A minibinder for a bacterial pyruvate/ketoisovalerate oxidoreductase domain

A helical tyrosine, flanked by an aspartate and a leucine, marks one side of this site, and a glycine-rich loop marks the other. The target is a bacterial pyruvate/ketoisovalerate oxidoreductase catalytic domain-containing protein, and the binder has 70 residues. All structures and binding outcomes here come from computer prediction, not measurement.

Target sequence: MSAKEIRFHGRGGQGAVLAARMLASACAAEGKCVASFPMYGFERRGMPVVAFTRFDDQPIREKTQIYTPDCVMVIDPTLLSLKNLFDGLKPEGVLILNSPRPFETQPHPNLKKAAVINATQVALCEIGRDIPNTCLIGALAKATGWVELDSVLKGLGDYLEGDMLKRNIRNAERGYHEVEVTTW

Starting binder: QILEYLENFLFFFEMEVNWFINRRRRRANRDDEDRDLDEEEFEREFEEFVREMIREAREFLEYLEERRAQ

The binder's first helix lies along target L18, I131, Y159 and L160, and its second along target V17, P38 and G12. Each round applies changes to the binder and is compared with the template, the best design so far.

Round 1, E7->W + W19->Y + E62->W, yields a predicted looser binder. Binder Y19 keeps the tryptophan's contacts with target R21, D158 and Y159. The new tryptophans lie against target R129, R44 and R45, but position 7 loses its backbone hydrogen bond to R129. Trading two acids for rings may suit these arginines poorly.

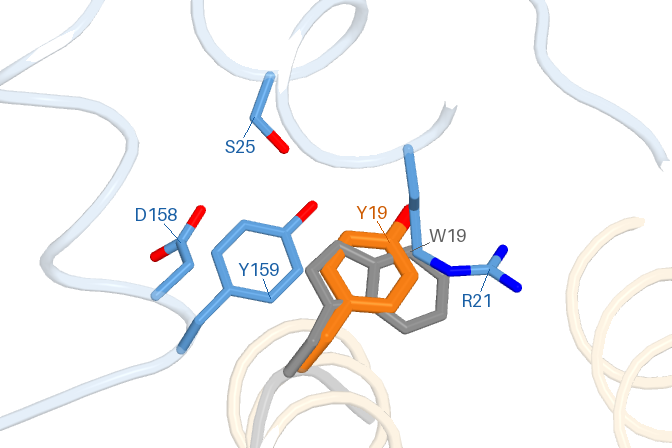
W19->Y beside target R21, D158 and Y159, with the old side chain gray, the new one orange and target residues blue. These views use one predicted model apiece and draw its polar contacts as dashes; a bond that most other predictions lack is treated as absent in the text.

My read on round 2, R23->T + R55->Q, is a probable gain in predicted affinity. Neither arginine had a firm contact. Now binder T23 rests on target D158, and Q55 hydrogen-bonds to the target's M39 backbone. Binder E48 and E52 also gain salt bridges to target K63 and R21. Shedding positive charge may help at this arginine-rich site. Both changes enter the template.

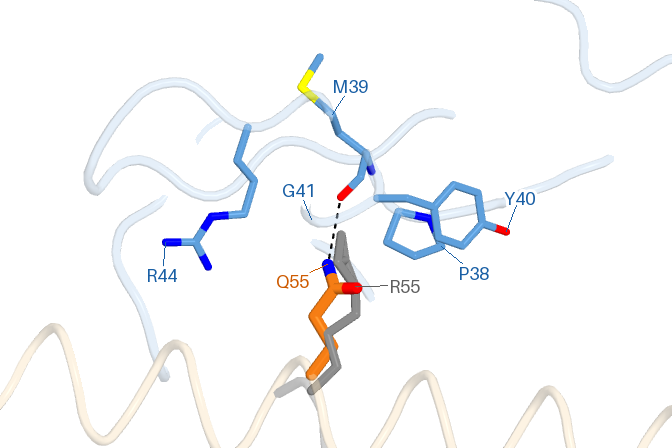
R55->Q near target P38, M39 and Y40.

With T23->S + E52->P in round 3, predicted binding goes down sharply. Serine, a methyl group smaller, loses contact with target D158. Proline still touches target P38 but cannot bridge to R21, and it may distort the second helix, where binder Q55 and E56 also lose contacts.

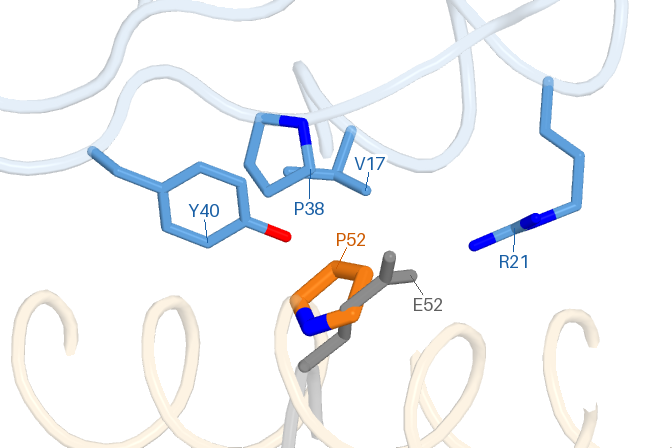
E52->P near target V17, R21 and P38.

Round 4, F9->Y + E48->F + E52->L, yields a much looser binder in the prediction. Position 9 hardly meets the target either way. Binder F48 covers target P38 and Y40, and L52 covers V17 and P38, but the salt bridges to target K63 and R21 disappear. The added nonpolar contact apparently cannot replace them.

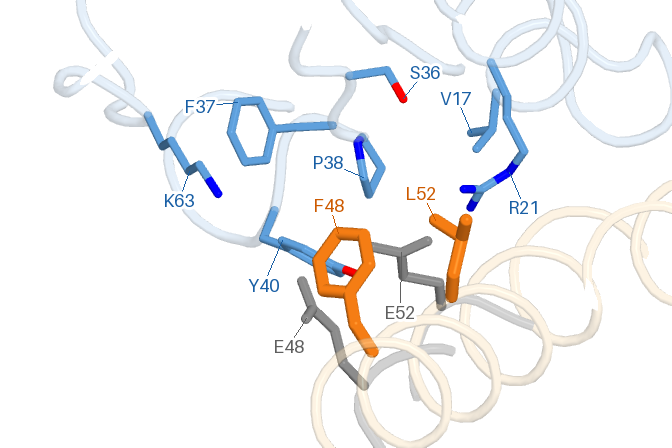
E52->L + E48->F near target R21, P38, Y40 and K63.

In round 5, I read E16->G + E48->R + E52->F as a likely loss in computed affinity. Glycine gives up the salt bridge to target R21 and nearly all contact with L18. Binder R48 reaches target S36, F37 and Y40, while F52 sits on V17, P38 and V49. The binder shifts, perhaps because three salt bridges are gone.

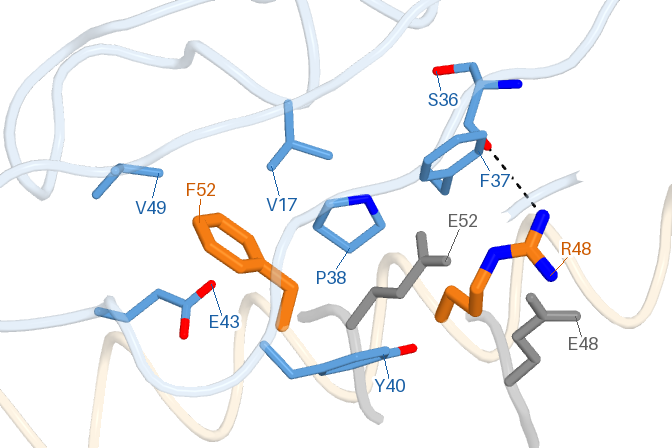
E52->F + E48->R near target V17, F37, P38 and Y40.

Under M15->F + T23->I in round 6, modelled binding falls steeply. The binder can no longer be placed reliably. Its methionine had nestled among target L18, Y159 and L160, where a rigid ring may not fit, though isoleucine in place of the threonine beside target D158 could also contribute.

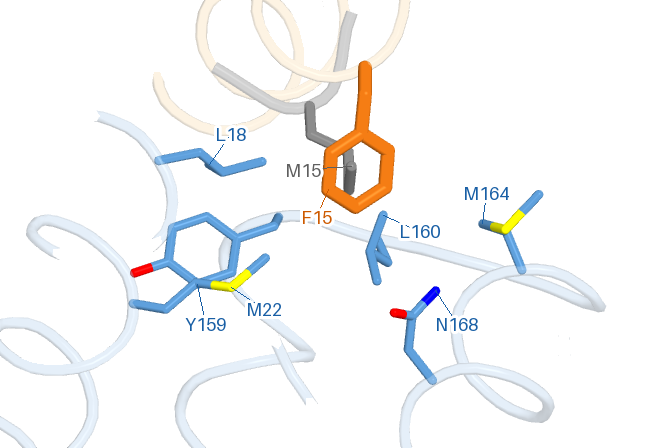
M15->F with target L18, Y159 and L160.

Round 7, M15->I + R26->P, gives a binder predicted to be far looser. Isoleucine touches the same target residues as methionine. Proline removes the salt bridge to target D158 and may disrupt the helix, and binder N18 and F11 lose hold of target Y159 and L160, respectively. Isoleucine's own share is unclear.

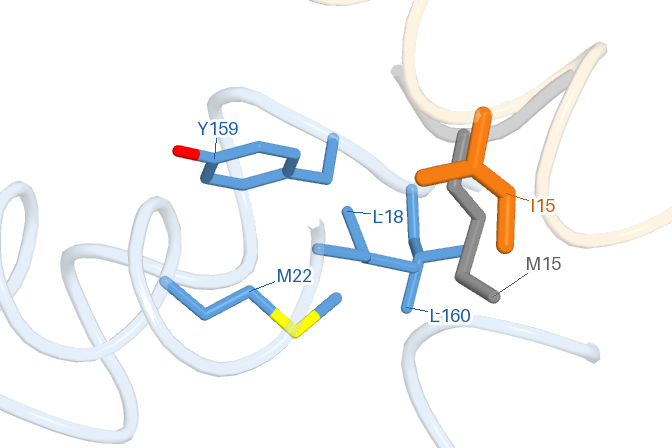
M15->I among target L18, Y159 and L160.

My reading of round 8, E16->H + N18->Y + E52->L, is a large predicted loss in affinity. Binder Y18 spreads across target D158 to E161 and hydrogen-bonds to E161, but drops the bond to the Y159 backbone. Binder H16 hydrogen-bonds to target R21, and L52 touches V17 and P38. Neither is acidic, so losing both salt bridges to R21 may outweigh the new contacts.

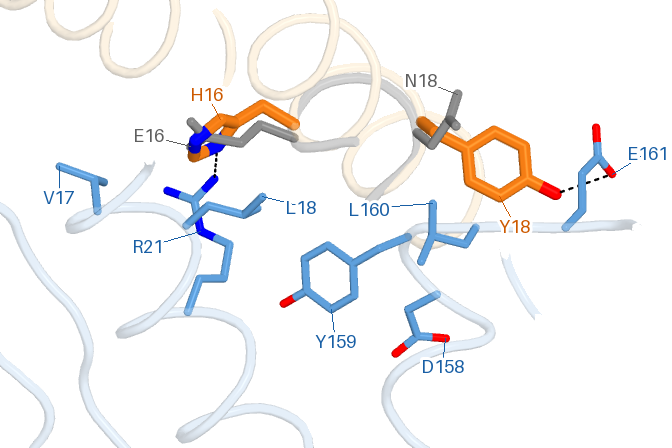
N18->Y + E16->H near target R21, Y159 and E161.

With M15->Q + E16->G in round 9, expected binding drops a long way. No dependable bound arrangement emerges. Glutamine would bring a polar amide to target L18, Y159 and L160, while glycine removes a partner of R21 and tends to weaken helices. Either could be responsible.

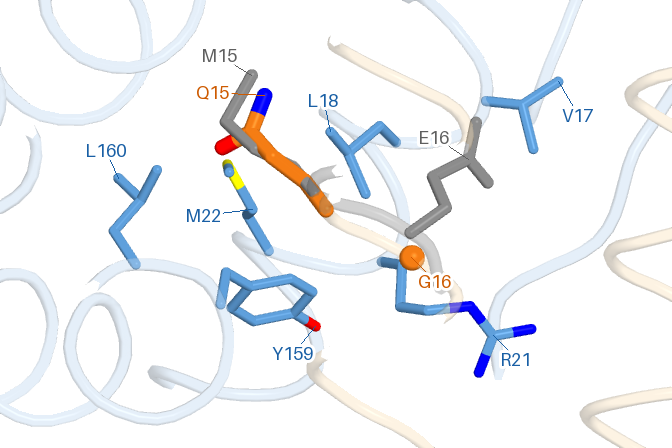
M15->Q + E16->G with target L18, R21 and Y159.

Round 10, E52->V + F60->L, produces a looser binder by prediction. Valine touches target V17 and P38 but forfeits the R21 salt bridge, a plausible cost shared by every replacement at 52. Leucine reaches target G12 but no longer G13, so the smaller side chain may also matter.

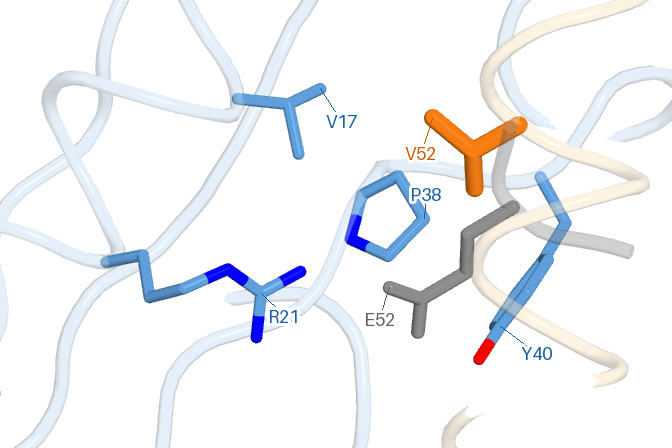
E52->V near target V17, R21 and P38.

For round 11, F12->Q + E14->Q + E62->D, my read is a probable rise in modelled affinity. Binder Q12 keeps the ring's contacts with target L18 and I131 and adds hydrogen bonds to the G13 backbone and N133. Glycine-rich loops leave backbone accessible, which likely suits an amide. Binder D62 forms a salt bridge with target R45, and N8 now engages R129 and I131. Position 14 stays off the interface. All three changes join the template, their separate effects unresolved.

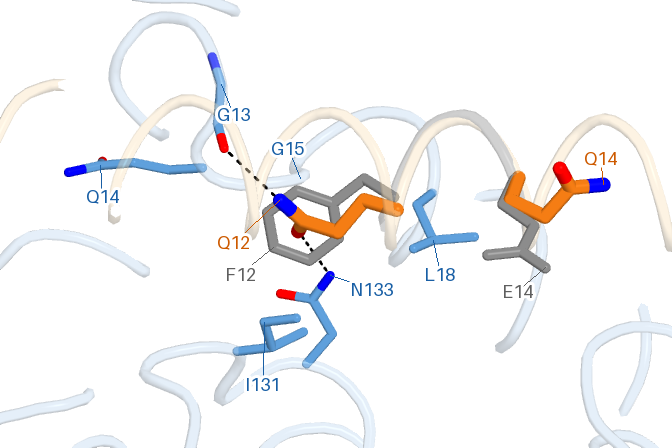
F12->Q + E14->Q near target G13, L18, I131 and N133.

With N8->D + F11->L + Y63->E in round 12, predicted binding stays put. Binder D8 turns a hydrogen bond to target R129 into a salt bridge. Leucine keeps target I131 but loses L160 and M164, and binder E63 touches target R11 and G12 as tyrosine did. Gains and losses may cancel, and the template stands.

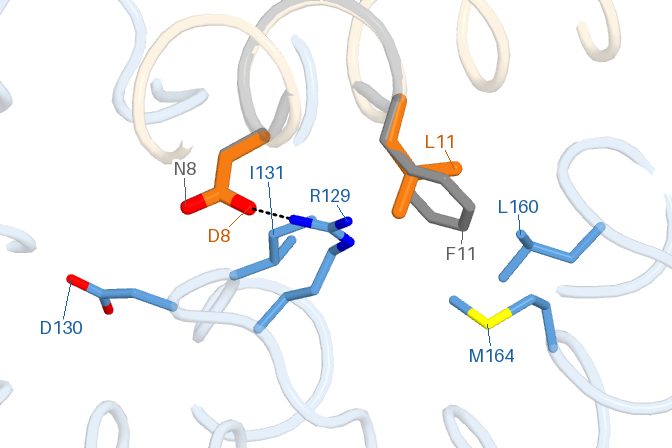
F11->L + N8->D near target R129, I131, L160 and M164.

Round 13, N8->D + E39->L, yields a binder predicted to match the template, which stays. Position 39 has no lasting target contact. Binder D8 bridges to target R129 while binder E7 lets go of it, so one acid seems simply to replace another.

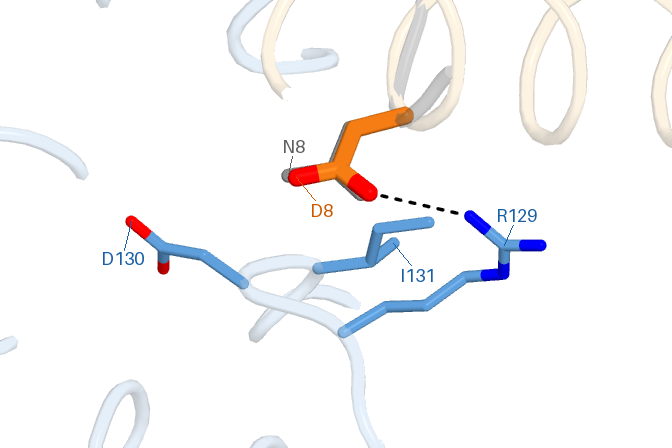
N8->D beside target R129 and I131.

I read round 14, F11->L + R67->L, as probably no real difference in computed affinity. Position 67 is off the interface, and L11 again holds only target I131. The ring's reach to L160 and M164 thus looks dispensable, though the template keeps it.

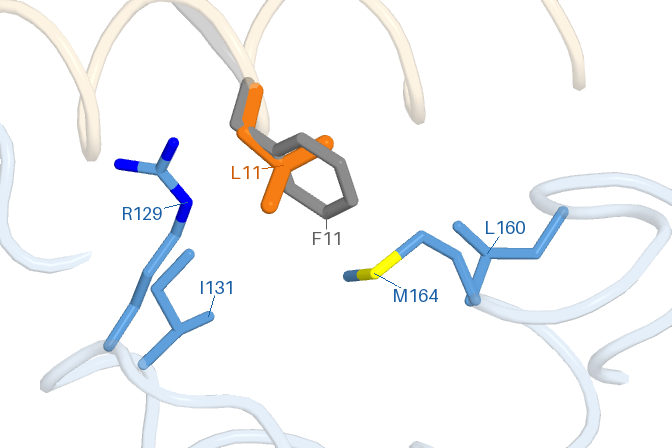
F11->L near target I131, L160 and M164.

Under Q12->P + E56->R in round 15, predicted binding goes far down. The model finds no convincing placement. Proline cannot supply glutamine's hydrogen bonds to target G13 and N133 and may kink the helix. Arginine puts a long, positive side chain where glutamate touched target V17, which could add to the damage.

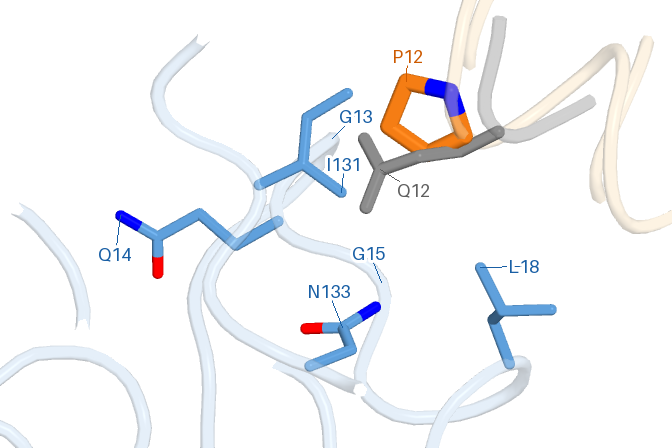
Q12->P with target G13, I131 and N133.

Round 16, N8->F + F11->M + D62->Y, results in a looser modelled binder. Binder F8 and Y62 lie against target R129 and R45 but give up a hydrogen bond and a salt bridge, respectively. Methionine keeps target I131 and M164 and trades L160 for R129. Since leucine is tolerated at 11, the lost polar bonds are the likelier cause.

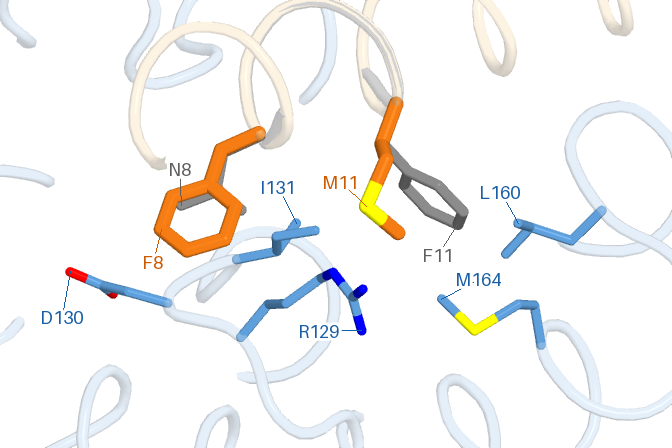
F11->M + N8->F near target R129, I131 and M164.

My read on round 17, E7->N + F49->K, is a steep loss in predicted affinity. Asparagine loses the salt bridge to target R129, and lysine brings a positive charge close to target R21, which phenylalanine only grazed. Binder E48 and E52 also lose hydrogen bonds to target Y40. Both changes look electrostatically unfavorable.

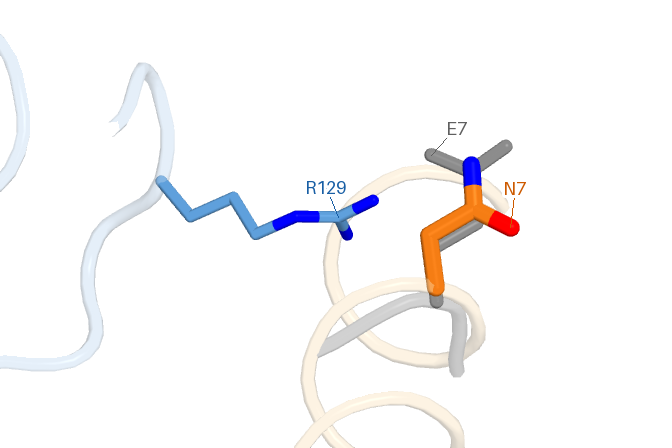
E7->N beside target R129.

The best design overall comes from round 11 and carries F12->Q + E14->Q + R23->T + R55->Q + E62->D. It is predicted to bind better than the start, with a confidently modelled interface.

Final binder: QILEYLENFLFQFQMEVNWFINTRRRRANRDDEDRDLDEEEFEREFEEFVREMIQEAREFLDYLEERRAQ

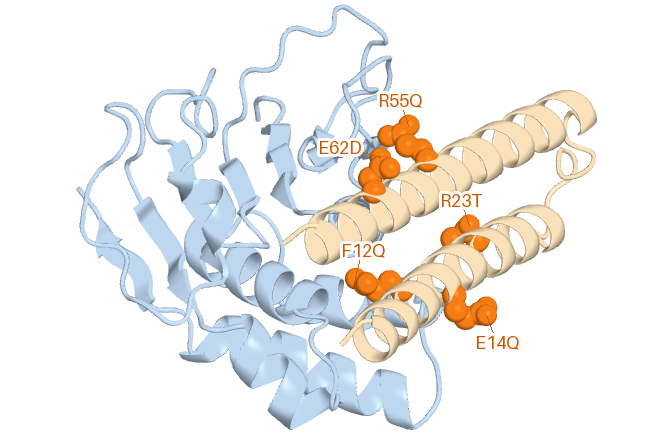
The final complex, with the target pale blue, the binder pale orange and side chains that differ from the start as orange spheres.

The predictions favor a compact nonpolar center surrounded by polar bonds, although combined changes leave individual credit uncertain. At the center, they favor binder M15 against target L18, Y159 and L160, with W19 on R21 and Y159, and phenylalanine or leucine at 11 on I131. Amides suit the accessible target backbone: binder Q12 at G13, N18 at Y159, N22 at D158 and Q55 at M39. Binder T23 and R26 attend target D158, and F60 lies on G13.

The target's arginines appear to want acids: binder E16 and E52 for R21, D62 for R45, and one at 7 or 8 for R129. Positions 39 and 67 seem permissive. The predictions argue against prolines in the contacting helices, replacing M15, putting positive charge near target R21, and trading salt bridges for nonpolar bulk.